The target was a PKHD-type hydroxylase from Hyphomicrobiales.

Target sequence: MYHLRNVIERHTLTAIVQALSDADWHDGRLTAGWQARQVKYNEQIAEGSDVHQQLSDLVGSALSSSSTFLALARPKSVLPFRFSRYSPGMEYGNHADDPVMSGIRTDLSITVFLSEPESYQGGELLIEHAAGVEKVKLPAGDAIVYPSSTLHRVEKVESGQRLVAVSWIRSLIRDHAAREILLDLDLARQGLFKQHGPSRDIDLLSKSLANLTRMWVDD

Starting minibinder sequence: RYFDDDDDDDKDRAREGIARFILKLYKYFSKNKGKESKELRKLLFRVFLIFLKLMKKDGFSFDDLSERQKKAFKELRKFFKGDDDDEDLEELLR

All structures and changes in binding described here were computed, and none was checked by experiment.

Round 1 introduced Tyr2Thr + Ala14Val, and predicted affinity increased. The starting design could not be placed reliably on the target, but this variant could. Thr2, in the binder's strand, rested against target His3 and Arg5, while Val14, in its first helix, met target Gly191, Leu192 and Gln195. Threonine suits strands and valine offers more nonpolar surface than alanine, so either may have helped. Both were kept in the running best.

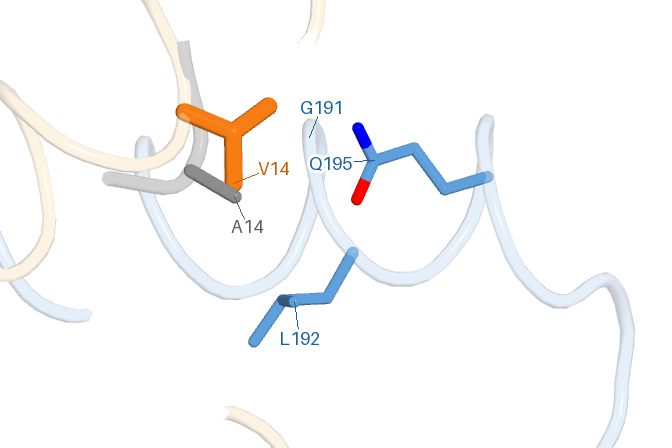
Ala14Val beside target Gly191, Leu192 and Gln195, with the old side chain in gray, the new one in orange and target residues in blue. Only one of the repeated predictions is pictured each time, with dashes for its possible hydrogen bonds; the text goes by what most predictions agree on, which may be fewer bonds.

In round 2, Arg1Ala was predicted to impair binding and was dropped. Binder Arg1 had formed backbone hydrogen bonds with target Met1 and His3, leaned on target Tyr2 and made a salt bridge to Asp184. With alanine, the binder had no dependable placement. Since alanine can make the same backbone bonds, the loss probably came from removing the long, positive side chain.

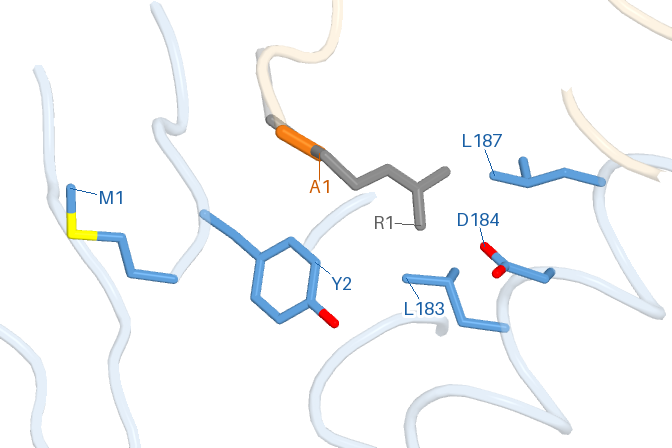
Arg1Ala with target Met1, Tyr2, Leu183, Asp184 and Leu187.

Round 3 tried Leu43Asp, and predicted affinity increased sharply. In the binder's second helix, Leu43 had lain against target Ser208, Asn211 and Leu212. Aspartate still touched Ser208 and formed a salt bridge with target Lys207, suggesting that a matching charge was worth more here than nonpolar bulk. Other contacts shifted too: binder Lys24 reached target Ile181 and binder Phe29 reached Met215, while binder Leu40 traded Trp216 for Asn211. Asp43 joined the running best.

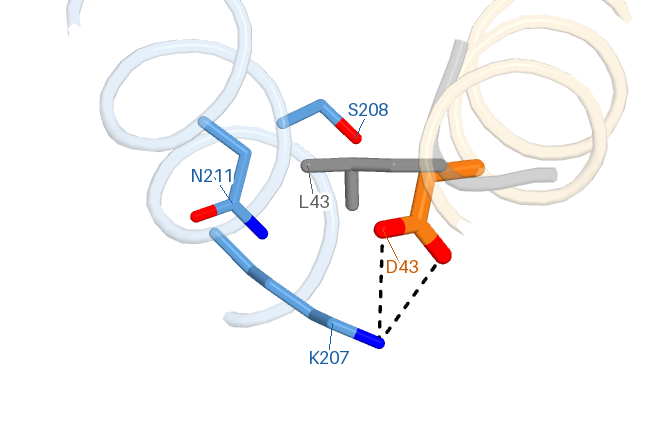
Leu43Asp near target Lys207, Ser208 and Asn211, with the old binder overlaid on the new pose.

Lys24Val + Ile50Asp, in round 4, was predicted to destabilize the complex severely, and neither mutation was kept. Binder Lys24 had touched target Glu180 and Ile181 and paired with Asp184, while binder Ile50 had covered target Asp201, Leu204 and Leu205. No convincing arrangement emerged for the variant. It removed a salt bridge partner and put a negative charge near an acidic, partly greasy patch, and either change could have been responsible.

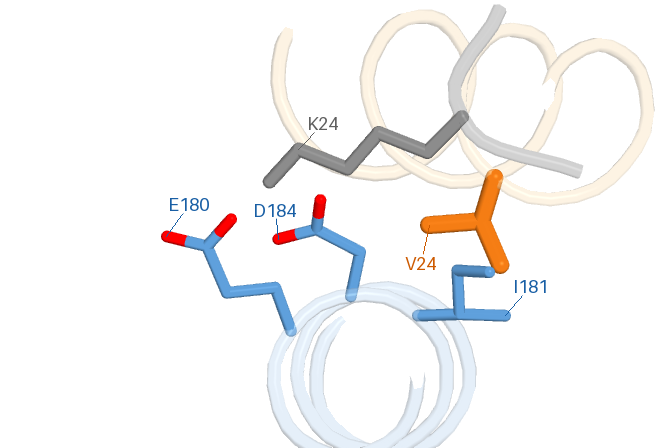
Lys24Val near target Glu180, Ile181 and Asp184, with the variant overlaid on the earlier design's pose.

Round 5 brought Phe3Leu + Gly17Ser, which was predicted to improve binding and became the running best. Binder Leu3 held on to target Tyr2, Leu4 and Thr68 and the backbone bond to His3, traded Leu187 for Leu72, and lost the backbone bond to Arg5. Binder Gly17 had only grazed target Asp184, whereas serine settled against Leu187 and Ala188, perhaps filling a small gap. Elsewhere, binder Asp58 gained a hydrogen bond to target His196, and binder Arg20 lost its salt bridge to Asp184. The two mutations' contributions could not be separated.

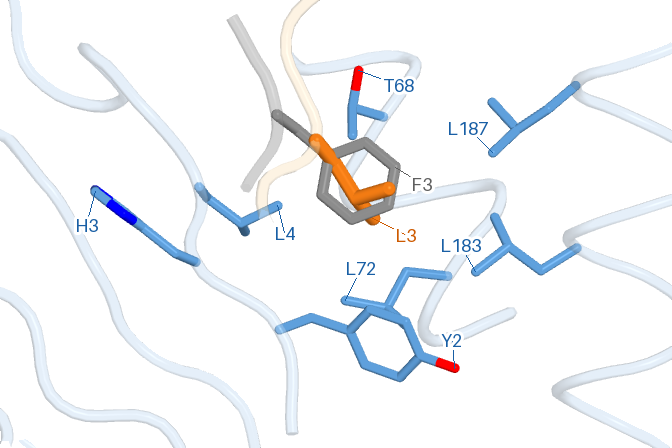
Phe3Leu among target Tyr2, His3, Leu4, Thr68, Leu72, Leu183 and Leu187.

With Ser17Phe + Lys24His in round 6, predicted affinity decreased, so the running best stood. Binder Phe17 reached only the target residues that serine already had, Leu187 and Ala188. Binder His24 stayed on target Glu180 but lost Ile181, and a hydrogen bond replaced the salt bridge to Asp184. A shorter, mostly neutral histidine plausibly suited this acidic patch less well, although the bulky phenylalanine may also have contributed.

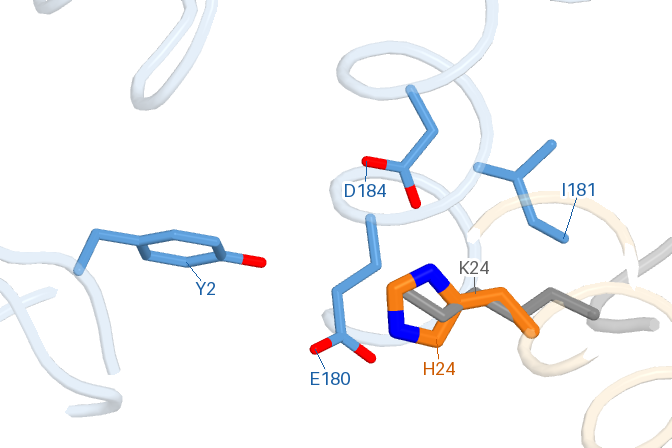
Lys24His beside target Tyr2, Glu180, Ile181 and Asp184.

Round 7 combined Phe21Ser + Phe51Leu and produced a large decrease in predicted affinity. Binder Phe21 had spanned target Ile181, Asp184 and Leu185, of which serine retained just Leu185. Binder Phe51 had nestled among target Leu185, Ala188, Leu192 and Leu205, but leucine merely brushed Leu185 and Leu192. The salt bridge from binder Asp43 to target Lys207 also disappeared. Removing both rings probably hollowed out the hydrophobic center of the interface, and the pair was discarded.

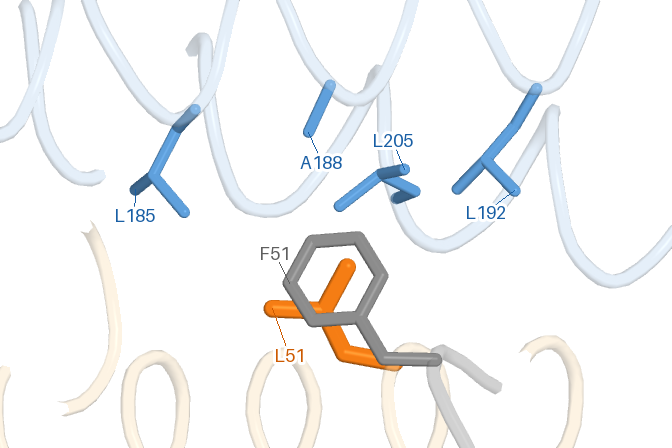
Phe51Leu with target Leu185, Ala188, Leu192 and Leu205.

In round 8, Tyr28Arg + Ile50Lys was predicted to impair binding greatly and was set aside. Binder Tyr28 had lain against target Ile181 and Trp216 and hydrogen-bonded to the tryptophan, and binder Ile50 had sat on target Asp201, Leu204 and Leu205. The variant could not be positioned with confidence. Both mutations brought charge to largely nonpolar contacts, a likely cost even with Asp201 available to the lysine.

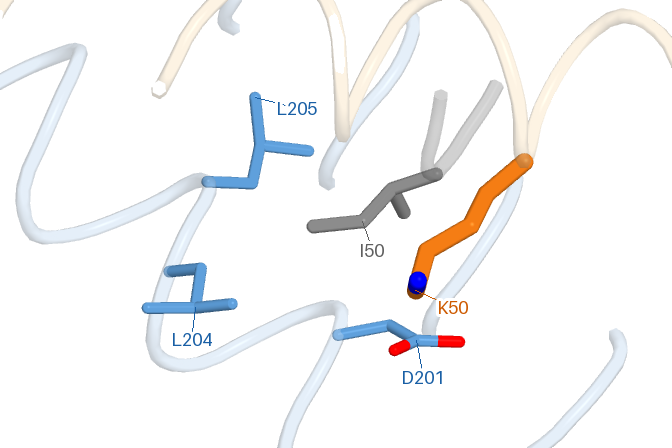
Ile50Lys next to target Asp201, Leu204 and Leu205.

Leu40Phe followed in round 9 and was predicted to destabilize the complex. The ring touched the same target residues as leucine: Asn211, Leu212 and Met215. Nearby, binder Asp43 lost its salt bridge to target Lys207 and gained a hydrogen bond to Ser208. The extra bulk may have nudged the helix enough to disturb that charge pair. The running best retained leucine.

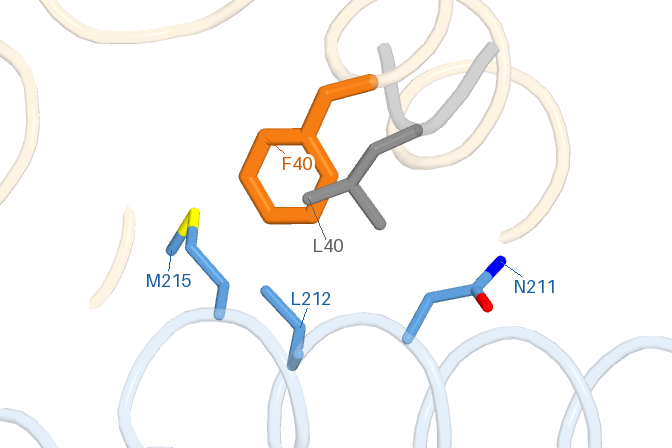
Leu40Phe against target Asn211, Leu212 and Met215.

Round 10 tested Ser17Glu + Phe21Leu, and predicted affinity decreased. Binder Glu17 touched target Leu187 but no longer Ala188, while binder Leu21 kept the ring's partners, target Ile181, Asp184 and Leu185. Glutamate may have been a poor match for a nonpolar spot near Asp184, or leucine may have filled its space less completely. Neither was carried forward.

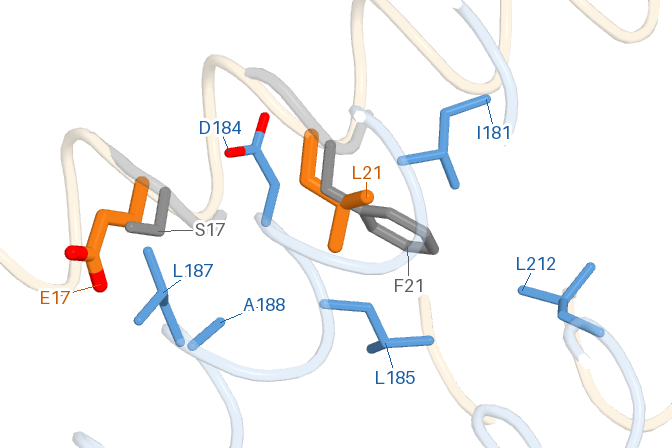
Phe21Leu and Ser17Glu with target Ile181, Asp184, Leu185, Leu187, Ala188 and Leu212.

Phe48Leu, in round 11, was predicted to stabilize the complex and entered the running best. Neither side chain at this position made lasting contact with the target. Elsewhere, binder Asp9 came to rest on target Lys194, and binder Phe29 left Met215. A change in the binder's own packing was possible, but the contacts did not clearly explain the gain.

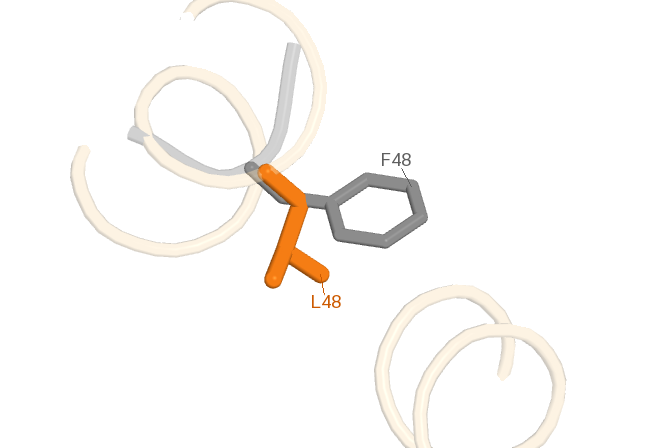
Phe48Leu in the binder, with no target residue close enough to be drawn.

Round 12 paired Thr2Val + Ile50Thr, leaving predicted affinity about the same and the running best unchanged. Binder Val2 met target His3 and Arg5, as the similarly shaped threonine had. Binder Thr50 kept target Asp201 but lost Leu204 and Leu205, while binder Asp5 picked up contacts with target Ser66, Ser67 and Thr68. Gains may have offset losses, or a small, uncharged residue may have been enough at position 50.

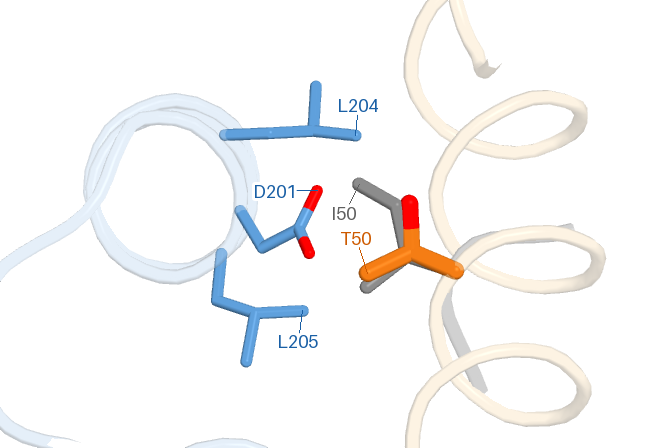
Ile50Thr beside target Asp201, Leu204 and Leu205.

In round 13, Lys53Arg made little difference to predicted binding and was not adopted. Both side chains formed a salt bridge with target Asp201, so either way of supplying a positive charge appeared to serve.

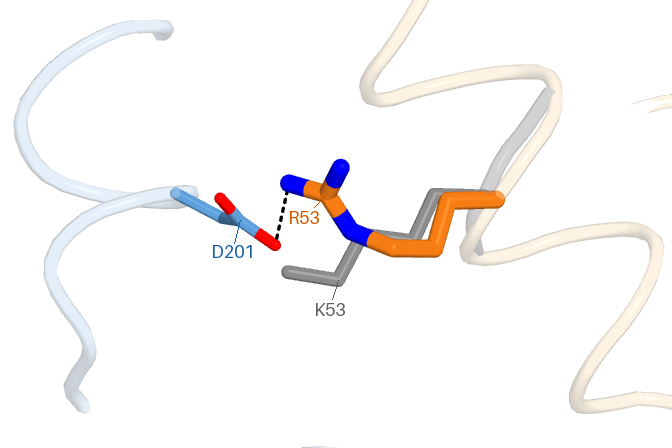
Lys53Arg with target Asp201.

Round 14 introduced Arg20Tyr + Asp58Arg, and predicted affinity decreased steeply. Binder Arg20 had rested on target Asp184, and binder Asp58 had hydrogen-bonded to target His196. The variant had no reliable docking arrangement and was dropped. Removing a positive charge beside the acidic patch or reversing the charge beside His196 could each have hurt, and this round alone could not distinguish them.

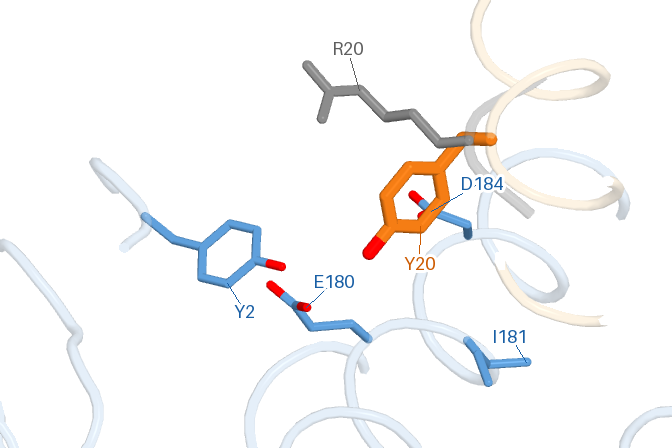
Arg20Tyr near target Tyr2, Glu180, Ile181 and Asp184, with the variant overlaid on the earlier design's pose.

With Leu40Met in round 15, the predicted stability of the complex hardly moved. Methionine kept target Asn211 and Leu212 but not Met215, and binder Asp43 lost its close packing against target Lys207 while preserving the salt bridge. A flexible nonpolar chain seemed easier to accommodate here than the earlier phenylalanine ring. Leucine stayed in the running best.

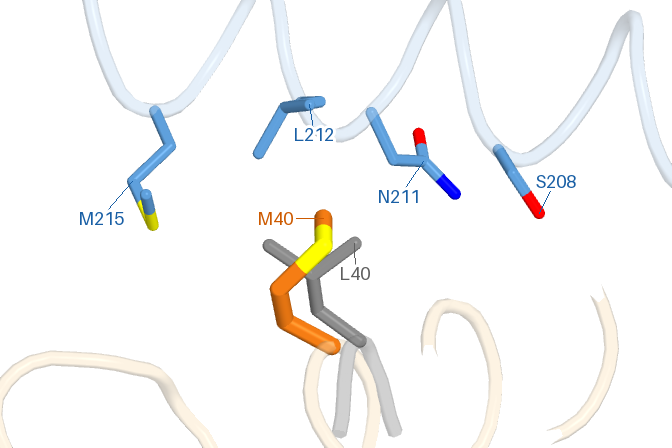
Leu40Met among target Ser208, Asn211, Leu212 and Met215.

Met55Leu, in round 16, left predicted affinity essentially unchanged and was not kept. Neither residue consistently touched the target, so a swap between similar hydrophobic side chains probably had little to alter at the interface.

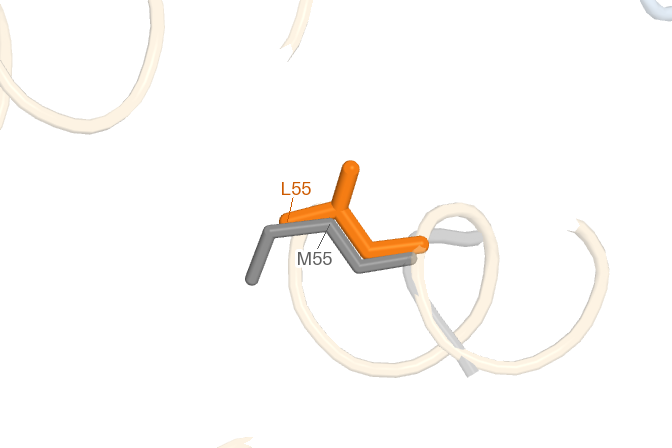
Met55Leu in the binder, with no target residue near enough to show.

Round 17 tried Val47Ala + Leu54Met, which was predicted to impair binding. Binder position 47 switched from target Leu205 to Leu185, while binder Met54 kept target Leu192 and His196 and added Ile202. Among other shifts, binder Glu39 lost its salt bridge to target Lys207, and binder Lys24 left Ile181 but paired with Glu180. Reshaping this helix face may have loosened the fit, though the mixed contact changes pointed to no clear cause. The running best stood.

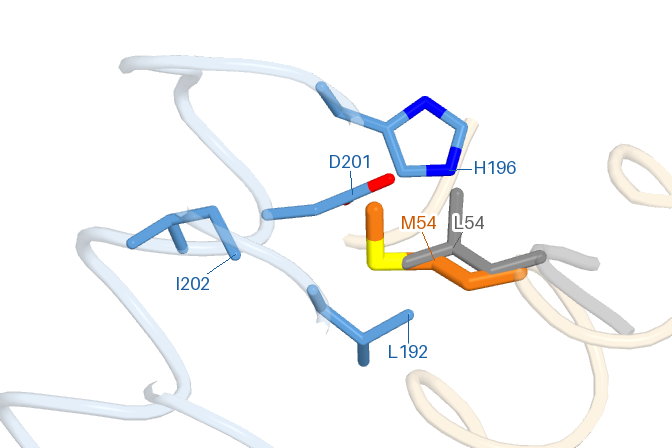
Leu54Met with target Leu192, His196, Asp201 and Ile202.

In round 18, Asp58Arg alone was predicted to destabilize the complex and was rejected. Arginine hydrogen-bonded to target Gln195 instead of His196, and binder Thr2, Ile50 and Phe51 lost touch with target His3, Leu205 and Ala188, respectively. The short, acidic side chain apparently seated the binder better. The decline was smaller than in round 14, suggesting that Arg20Tyr had added to the damage there.

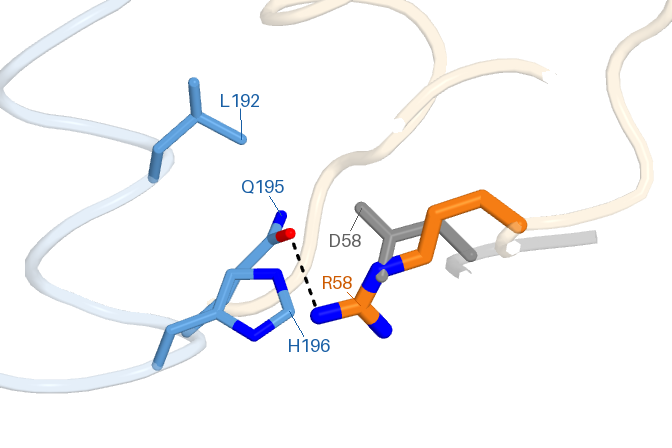
Asp58Arg beside target Leu192, Gln195 and His196.

The overall best design was the one from round 11, carrying Tyr2Thr + Phe3Leu + Ala14Val + Gly17Ser + Leu43Asp + Phe48Leu. It was predicted to bind far better than the starting design, and its interface was modelled with confidence.

Final sequence: RTLDDDDDDDKDRVRESIARFILKLYKYFSKNKGKESKELRKDLFRVLLIFLKLMKKDGFSFDDLSERQKKAFKELRKFFKGDDDDEDLEELLR

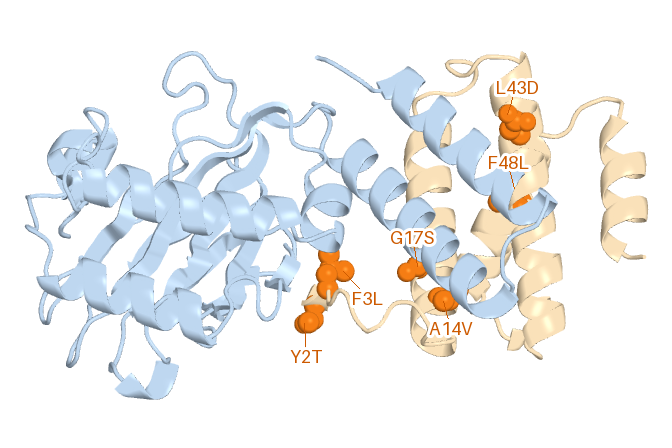
The whole final complex, with the target in pale blue, the binder in pale orange and side chains that differ from the start as orange spheres.

Taken together, the predictions favored a binder that paired a short strand with the target's N-terminal strand and laid two helices across a hydrophobic patch. At the center, binder Phe21 and Phe51 covered the surface around target Leu185, flanked by binder Tyr28 on target Ile181 and Trp216 and by aliphatic side chains at binder positions 14, 40, 44, 47, 50 and 54. The favored designs also had threonine or valine at position 2, leucine at 3 and a small serine at 17, although those were tested only in pairs of mutations.

Around that center, the predictions favored complementary charges: binder Arg1 and Lys24 for target Asp184, with binder Arg20 alongside; lysine or arginine at 53 for target Asp201; and binder Asp8 for target Lys194. Binder Glu39 and Asp43 faced target Lys207, and binder Asp58 hydrogen-bonded to target His196. Single mutations gave the clearest support to Asp43, Arg1 and Asp58, along with Leu48 away from the interface.

The changes to avoid, by the same predictions, were trimming binder Arg1 to alanine, placing phenylalanine at 40 and reversing the charge at 58. Paired mutations also argued, less directly, against shrinking the central phenylalanines, replacing Arg20, Lys24 or Tyr28, altering Val47 and Leu54 together, putting a bulky or acidic residue at 17, or introducing either charge at 50.